# Minibinder variants against a bacterial DUF924 domain-containing protein

The target is a DUF924 domain-containing protein from bacteria.

Target sequence: MNNKSITPDDILEYWFSEKSKQYWFASTLEIDNEIREKYEDIWDRAASGELNDWQDSAEGSLALIIIFDQFPLNMFRGYAKAFKTESMGIEVALNAINNGFDEELSNEVEQLFLFMPLMHSENLDHQNLQVYLFEKYNFNLDFSVHHRNIVKKFGRFPHRNEILGRMSTMEELDYLLSDGSFRG

Starting binder sequence: MKEFIPKEEVIKRLEKAIKFIKEYRVFEGFIPQLEKLLEEVKSKKSDELPAEVYVGVDPEIFFS

Here is the predicted structure of the unmutated complex.
């Protein structure tokens, strides 16, 4: 029998478990399918607004961010749908920071995931904010500034162009062919 | 999904992931397991690897 009463703690226990951490940088089809089987329904519910009151706490906000920003990368790998709820993750992050929830998280890794939607954003103001937060918490600025430089130069992440069906400019193609390009 | 992925592509992705983690300095505890995986992949004789195992070695989606 499936229990449909998933809580913020359930999401956080899953994502920050030692098992899940092993796959953050090197997932497999099996893990992608597991995430989809367990959490696609709650992703749909979150996207419809049913879980908006999770934003009343730091933990609820972080759980929503994992659902909107991270789970789709596993569930819909290789498809534009992976980015469908990115803007919702951004709005949760902005609300959380405005309420000071970043300061309530005592774990550096949790703070990084709270800020991750801003680093994923193709909006320069969001990029400026994530650089500020990296400075505030003494995180390594090189990675943070690198993401902002991409958006500042192109207004978007050129590596997403193919998956999103966007035509690259010649300048973006030159960037994508360079050995120094990072993905945004 | 393609049935296979080039071994050299998996190596490139792992090296980029390790480089990102070193620059980011937050996930440093994951470096040993990624380096172990990199060595395992380098030791394989085939030039192509099963995509079902290695398709998710793509940290750029995670970090971008």
């Amino acid at each position: 029998m499936n229990n449909k009463s998933i809580t913020p703690d359930d999401i956080l226990e899953y994502w920050f478990s030692e098992k899940s951490k092993q796959y953050w940088f090197a997932s497999t089809l099996e893990i992608d399918n597991e995430i989809r089987e367990k959490y696609e329904d709650i992703w749909d519910r979150a996207a419809s607004g049913e879980l908006n009151d999770w934003q009343d706490s730091a933990e609820g906000s972080l759980a929503l961010i994992i659902i909107f920003d991270q789970f789709p990368l596993n569930m819909f790998r290789g498809y534009a749908k992976a980015f469908k709820t990115e803007s919702m993750g951004i709005e949760v992050a902005l609300n959380a920071i405005n309420n000071g929830f970043d300061e309530e998280l005592s774990n550096e890794v949790e703070q990084l995931f709270l800020f991750m939607p801003l680093m994923h954003s193709e909006n320069l103001d969001h990029q400026n904010l994530q650089v500020y937060l990296f400075e505030k918490y003494n995180f390594n600025l090189d990675f943070s500034v690198h993401h902002r430089n991409i958006v500042k130069k192109f207004g978007r992440f050129p590596h997403r162009n193919e998956i999103l069906g966007r035509m690259s400019t010649m300048e973006e193609l030159d960037y994508l062919l360079s050995d120094g390009s990072f993905r945004g | 999904m393609k049935e296979f992925i080039p071994k050299e592509e998996v190596i490139k992705r792992l090296e980029k992931a390790i480089k990102f983690i070193k620059e980011y300095r937050v996930f440093e505890g994951f470096i040993p397991q990624l380096e172990k995986l990199l060595e395992e992949v380098k030791s394989k004789k085939s030039d192509e690897l099963p995509a079902e195992v290695y398709v998710g070695v793509d940290p750029e989606i995670f970090f971008s």

All structures and binding effects described here, however plausible, are computed predictions rather than measurements.

## 1. F30Q+Q33Y

Engineered into the starting design, the first baseline, F30Q+Q33Y greatly tightens predicted binding. Both edits lie in binder helix 2. Gln30 keeps the packing that Phe30 makes against target Trp24 and Phe25, but not Lys21. Whereas Gln33 only grazes target Lys21 and Gln22, Tyr33 rests against both and hydrogen-bonds to Glu18.

A tyrosine plausibly suits this polar patch because its ring can cover the side-chain carbons while its hydroxyl reaches a carboxylate. Binder Val55 also gains packing against target Thr28 and Arg77. The trial does not separate the edits, and both enter the baseline.

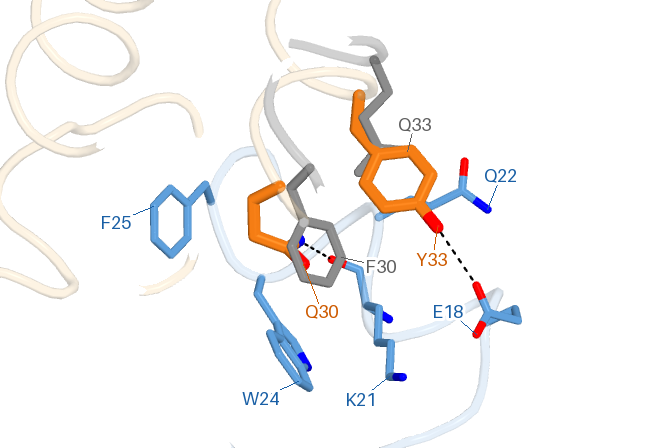
F30Q+Q33Y beside target Glu18, Lys21, Gln22, Trp24 and Phe25, with old side chains in gray, new ones in orange and target residues in blue. These views use one predicted model apiece and draw its polar contacts as dashes; the discussion ignores those that don't recur across predictions.

## 2. I61E

Relative to the baseline, I61E is predicted to bind better. Ile61, in binder helix 3, makes only glancing contact with target Trp24, Leu73, Arg77 and His120, while Glu61 forms a salt bridge with Arg77. Exchanging an underused hydrophobic group for a complementary charge likely explains the gain. The edit is carried forward.

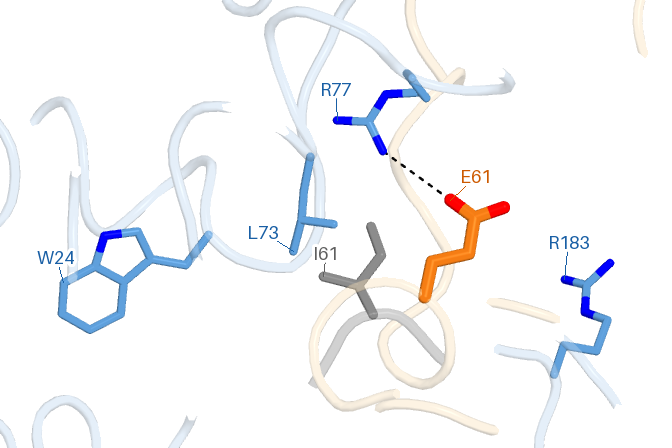
I61E with target Trp24, Leu73, Arg77 and Arg183.

## 3. V55S

With V55S, the binder is expected to bind the target far less readily. Val55 sits in a binder loop against target Thr28 and Arg77, whereas Ser55 holds no consistent contact. The smaller, polar serine apparently cannot replace the packing of valine's methyl groups. The baseline keeps Val55.

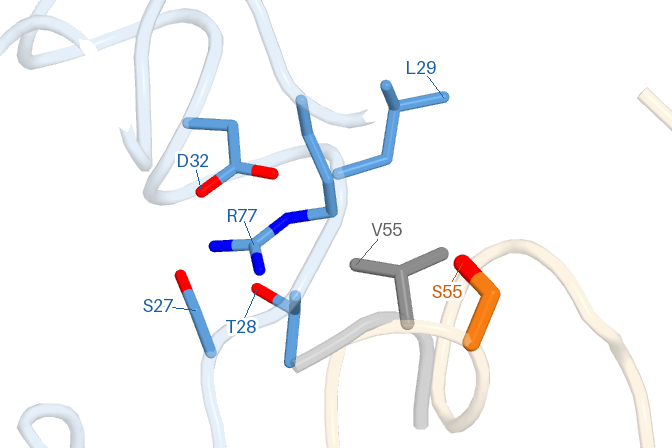
V55S with target Ser27, Thr28, Leu29, Asp32 and Arg77.

## 4. F27Q+F62I

Introduced into the baseline, F27Q+F62I greatly loosens predicted binding. Binder loop residue Phe27 occupies a hydrophobic patch formed by target Trp24, Phe25, Leu112, Phe113 and Met116, and Phe62 in binder helix 3 also meets Phe25. The variant cannot be placed reliably on the target, so its contacts are unknown. Loss of aromatic packing is a reasonable inference, but neither edit can be singled out. Both are dropped.

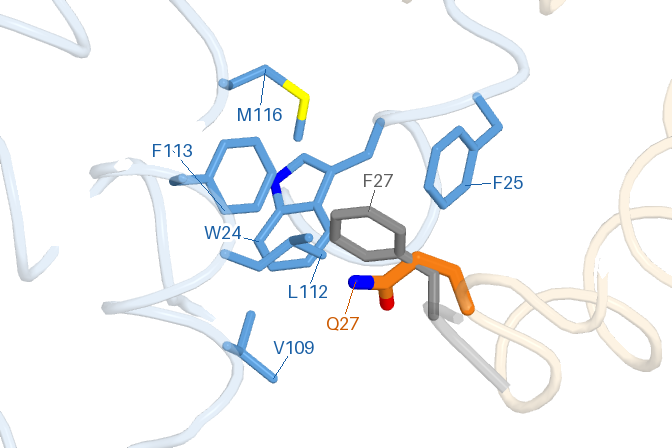
F27Q with target Trp24, Phe25, Val109, Leu112, Phe113 and Met116.

## 5. K16M+F62Y

Compared with the baseline, K16M+F62Y is predicted to bind far worse. Position 16 in binder helix 1 stays peripheral, brushing target Ser181 as lysine and Phe182 and Gly184 as methionine. Binder Tyr62 retains the contact with target Phe25 and adds a backbone hydrogen bond to His120. These contacts do not explain the loss, although the added hydroxyl may be poorly accommodated in largely nonpolar surroundings. Neither edit is kept.

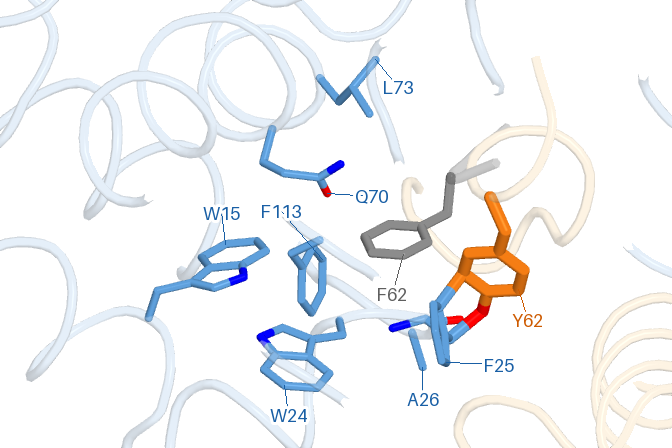
F62Y with target Trp15, Trp24, Phe25, Gln70, Leu73 and Phe113.

## 6. Y24F+V53N

Carrying Y24F+V53N, the binder is expected to bind about as before. In binder helix 1, Tyr24 lies against target Asp142 and Phe143, while Phe24 meets Phe134, Asn140 and Phe143. Binder loop position 53 only skims target Ser27 and Thr28 as either residue. The result suggests that the Tyr24 hydroxyl and the Val53 side chain matter little, though opposing effects could cancel. The baseline is unchanged.

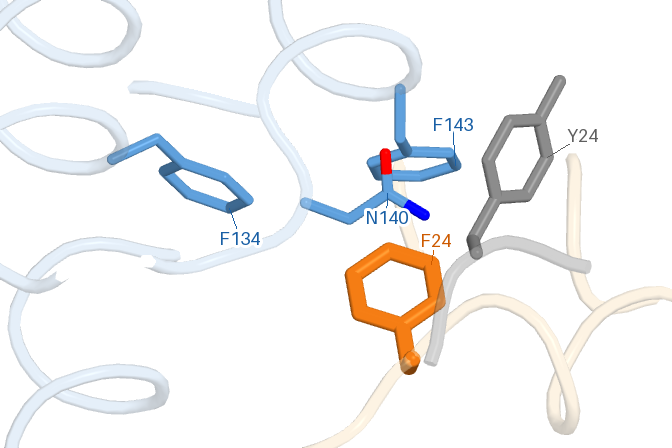
Y24F with target Phe134, Asn140 and Phe143, the old binder superimposed on the new pose.

## 7. E52D+F63Y

Built into the baseline, E52D+F63Y sharply weakens modelled binding. Binder loop residue Asp52 preserves the packing and backbone hydrogen bond that Glu52 makes with target Leu29. In binder helix 3, Tyr63 still contacts target Phe25 and Phe143, but packing against His147 replaces a backbone hydrogen bond to it. Such modest shifts do not account for the size of the loss or show which edit causes it. Both are discarded.

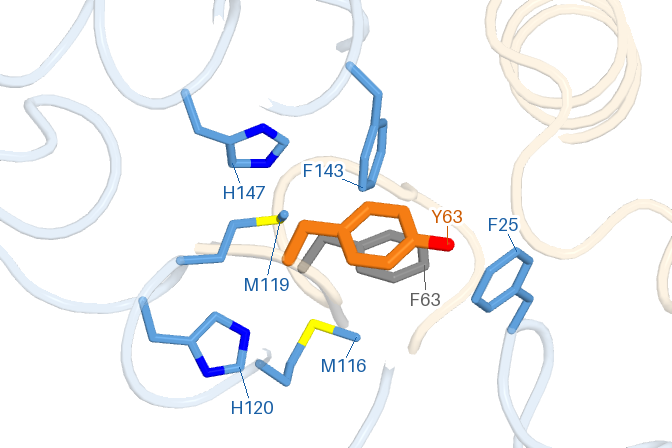
F63Y with target Phe25, Met116, Met119, His120, Phe143 and His147.

## 8. P59Q

Relative to the baseline, P59Q is predicted to bind worse. Neither residue at this position in binder helix 3 holds a persistent target contact, so the effect is probably indirect. Proline restricts the backbone and may help set the start of the helix that carries Glu61, Phe62 and Phe63. Pro59 stays.

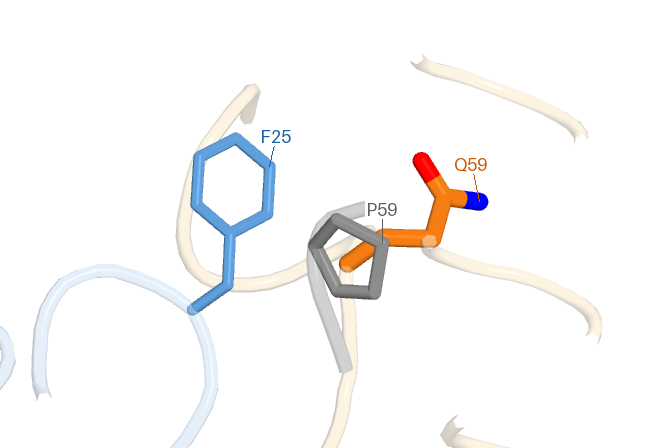
P59Q with target Phe25.

## 9. F27V

With F27V, the binder is expected to bind far less readily. Binder Phe27 reaches from its loop across target Trp24, Phe25, Leu112, Phe113 and Met116, but Val27 reaches only Phe25. Hydrophobic character alone therefore seems insufficient, and the patch likely needs the size and flat face of a ring. This reading also fits trial 4, which includes F27Q. The baseline retains Phe27.

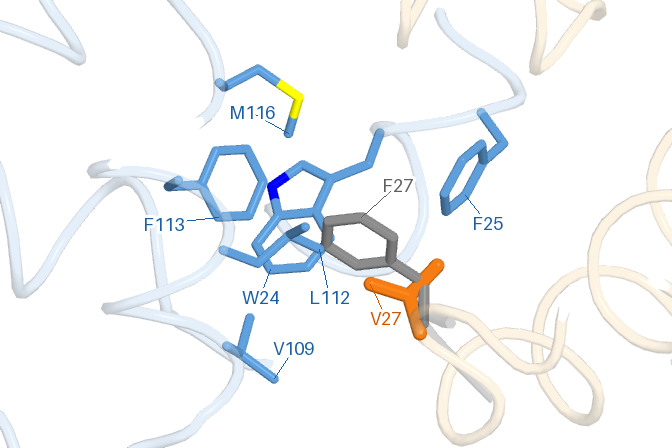
F27V with target Trp24, Phe25, Val109, Leu112, Phe113 and Met116.

## 10. M1G+D58E

Engineered into the baseline, M1G+D58E loosens predicted binding. The binder's N-terminal Met1 lightly touches target Leu29, and its loop residue Asp58 lightly touches target Phe25. Neither replacement keeps a stable contact. Losing such marginal interactions is a weak explanation, and a change in loop conformation may contribute. The edits are not carried forward.

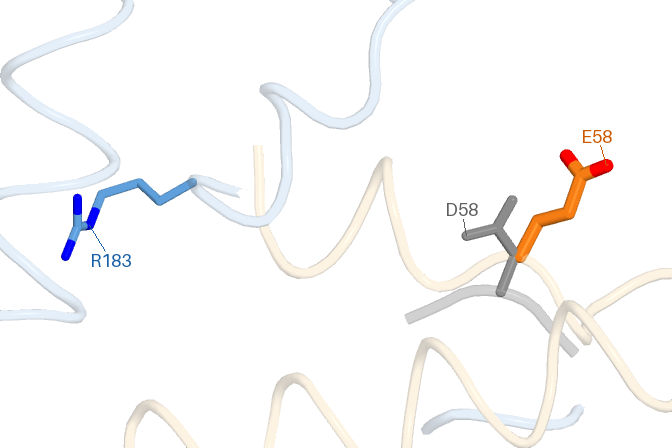
D58E with target Arg183.

## 11. V55Q

Against the baseline, V55Q is predicted to bind far worse. Binder Gln55 loses valine's packing against target Thr28 and only grazes Arg77. Both a small polar residue, serine, and a longer one, glutamine, fare badly here, suggesting that this loop position needs a compact nonpolar side chain. Val55 remains.

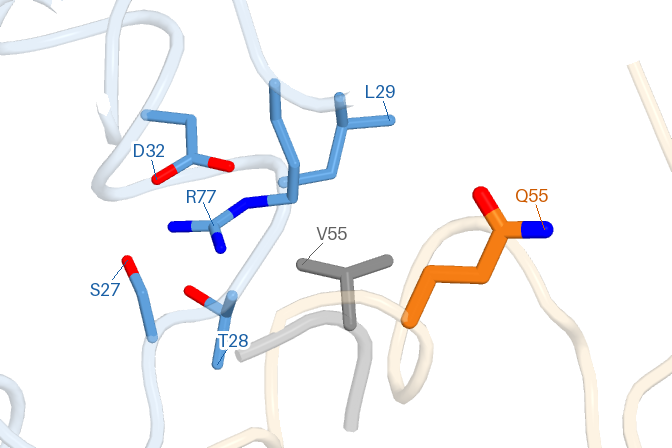
V55Q with target Ser27, Thr28, Leu29, Asp32 and Arg77.

## 12. Y33E

Bearing Y33E, the binder is expected to bind much less readily. In binder helix 2, Glu33 still meets target Gln22 but loses tyrosine's packing against Lys21 and its hydrogen bond to Glu18. A charged glutamate cannot donate that bond and may repel Glu18. This single edit supports a substantial role for Tyr33, which is retained.

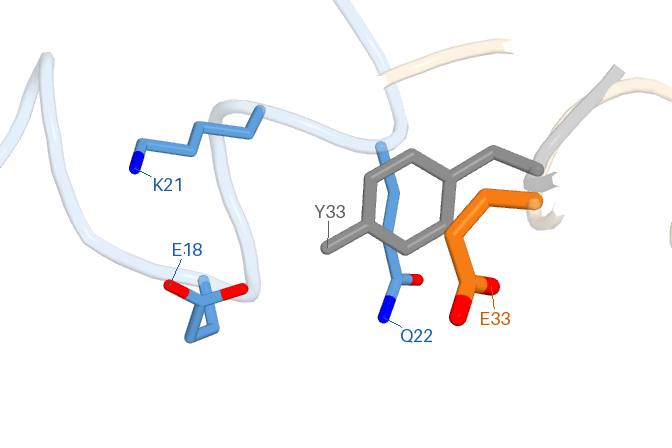
Y33E with target Glu18, Lys21 and Gln22.

## 13. Y33E+D58G

Introduced into the baseline, Y33E+D58G greatly weakens computed binding. Binder Glu33 again keeps target Gln22 while losing Glu18 and Lys21. In the binder loop, Gly58 forms a backbone-to-backbone hydrogen bond with target Phe25, which Asp58 merely brushes. Because Y33E alone produces a large loss, it is the likely cause here, and the new bond does not rescue it. Neither edit is kept.

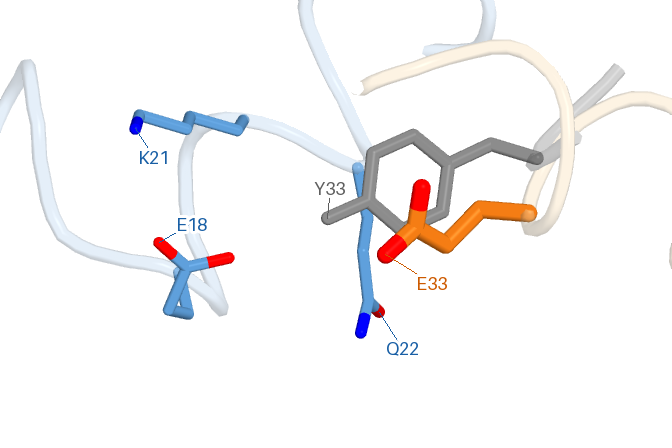
Y33E, from Y33E+D58G, with target Glu18, Lys21 and Gln22.

## 14. F62L

Relative to the baseline, F62L is predicted to bind far worse. Leu62 in binder helix 3 still lies against target Phe25 and gains a backbone hydrogen bond to His120, so the contacts leave the loss unexplained. Together with the paired trials containing Ile62 and Tyr62, the result suggests that the site prefers the particular shape of an unsubstituted phenyl ring. Phe62 stays.

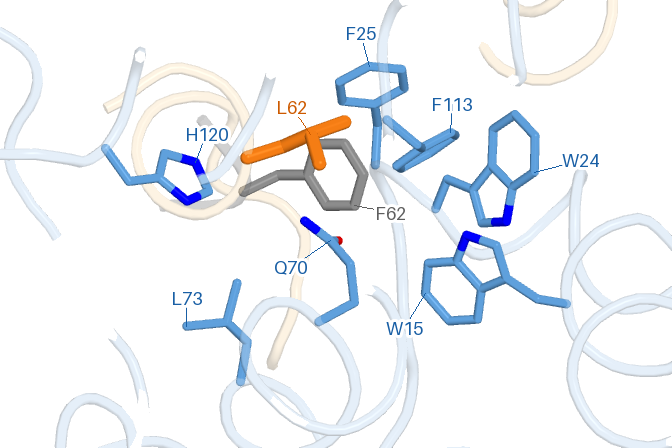
F62L with target Trp15, Trp24, Phe25, Gln70, Leu73, Phe113 and His120.

## 15. R13Q

With R13Q, the binder is expected to bind far less readily. Neither Arg13 nor Gln13, in binder helix 1, engages the target consistently, and the contacts offer no explanation. Arginine might support the binder's fold or contribute through longer-range electrostatics. The baseline keeps Arg13.

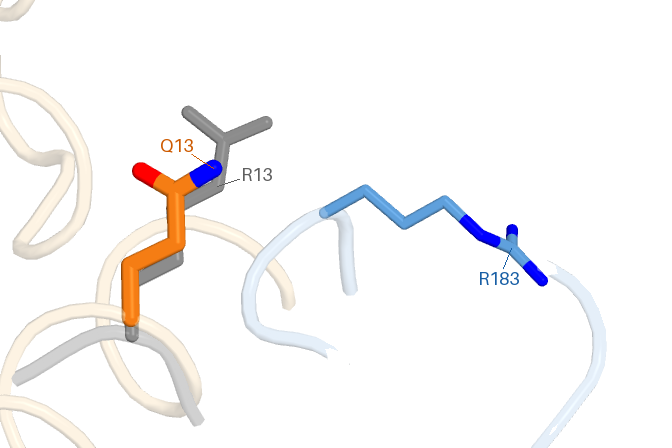
R13Q with target Arg183.

## 16. Y24F+F63D

Built into the baseline, Y24F+F63D loosens predicted binding. Binder Phe24 keeps the packing against target Asp142 and Phe143 and adds His146. Binder Asp63 gives up the contacts of Phe63 with target Phe25, Phe143 and His147. It instead hydrogen-bonds to His146 and rests against His159, with its negative charge close to target Asp179.

Lost aromatic packing and charge repulsion are plausible causes, particularly as Y24F appears tolerated in trial 6, although F63D is not tested alone. Both edits are dropped.

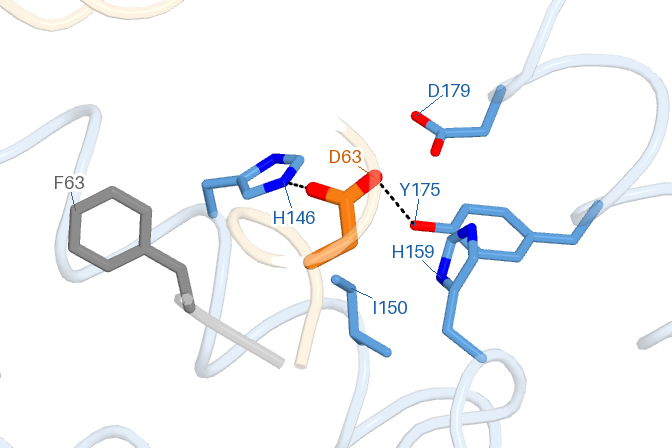
F63D with target His146, Ile150, His159, Tyr175 and Asp179, the old binder superimposed on the new pose.

## 17. Y33H+F63L

Compared with the baseline, Y33H+F63L is predicted to bind far worse. Binder Tyr33 engages target Glu18, Lys21 and Gln22, and binder Phe63 engages target Phe25, Phe143 and His147. The variant's placement is too uncertain to assign new contacts. Smaller side chains may fill both sites less well, but their separate effects are unknown. The baseline stands.

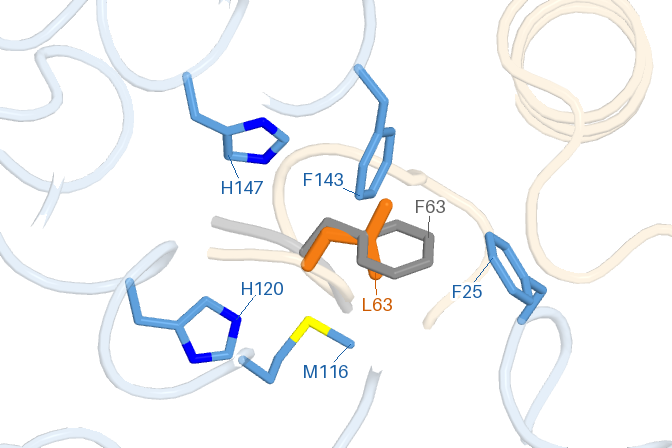
F63L with target Phe25, Met116, His120, Phe143 and His147.

## 18. K12I+A17I

Carrying K12I+A17I, the binder is expected to bind the target more readily. Both edits lie in binder helix 1. Position 12 has no lasting target contact as either residue, while Ile17 just reaches target Phe25, which Ala17 does not. Elsewhere, binder Phe63 gains packing against target His146 but loses Phe25 and its backbone hydrogen bond to His147, and binder Phe20 loses target Phe182.

These changes do not clearly explain the gain. The isoleucines may improve packing within the binder or at the interface edge, and neither can be credited alone. Both enter the baseline.

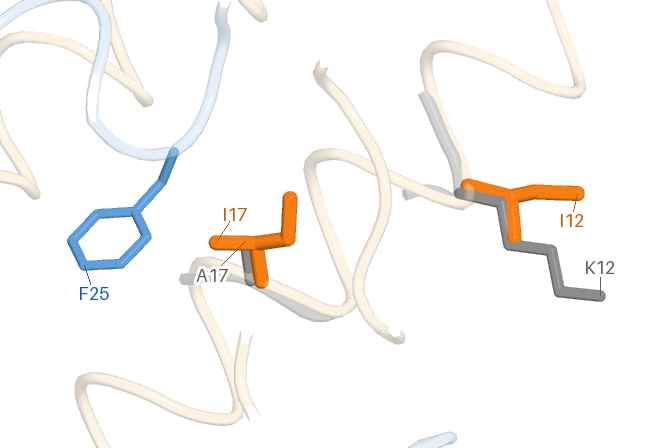
K12I+A17I with target Phe25.

## Best design

The best design overall carries K12I+A17I+F30Q+Q33Y+I61E. It is predicted to bind far better than the starting design, and its interface is modelled with confidence.

Final binder sequence: MKEFIPKEEVIIRLEKIIKFIKEYRVFEGQIPYLEKLLEEVKSKKSDELPAEVYVGVDPEEFFS

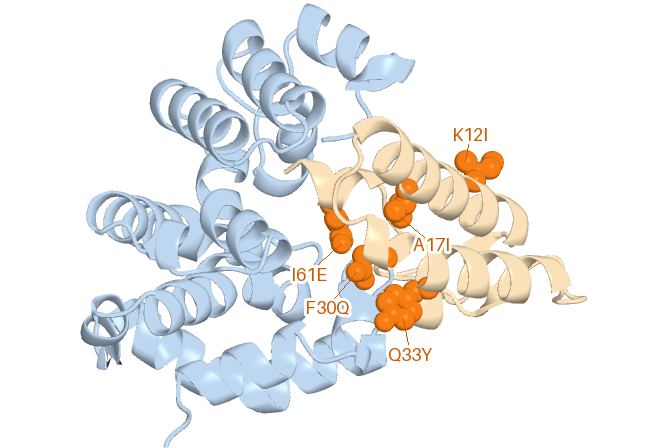
The whole final complex, with the target in pale blue, the binder in pale orange and side chains that differ from the start as orange spheres.

## What the predictions favor against this target

The predictions favor aromatic side chains on the hydrophobic surface around target Trp24, Phe25 and Phe143. The evidence is clearest for binder Phe27 and Phe62, where even a nonpolar replacement, valine and leucine respectively, causes a large predicted loss. Phenylalanine also appears preferred at binder position 63, although every replacement there comes with another edit. Binder position 24 seems to accept either tyrosine or phenylalanine against target Phe143.

Around this core, the favored binder has a tyrosine at 33 to cover target Lys21 and Gln22 and bond to Glu18, a compact nonpolar residue at 55 against target Thr28 and Arg77, and a glutamate at 61 to pair with Arg77. Glutamine is accommodated at binder position 30, where it hydrogen-bonds to the backbone of target Lys21 in the final model. Backbone hydrogen bonds from binder Glu52, Gly56 and Ser64 to target Leu29, Ser27 and Arg160, respectively, also support the interface.

The changes to avoid are shrinking the central aromatic residues, making binder position 55 polar, and placing acidic side chains near target Glu18 or Asp179. Positions with little direct contact also need care, since the predictions favor keeping binder Arg13 and Pro59 and including the Ile12 and Ile17 pair.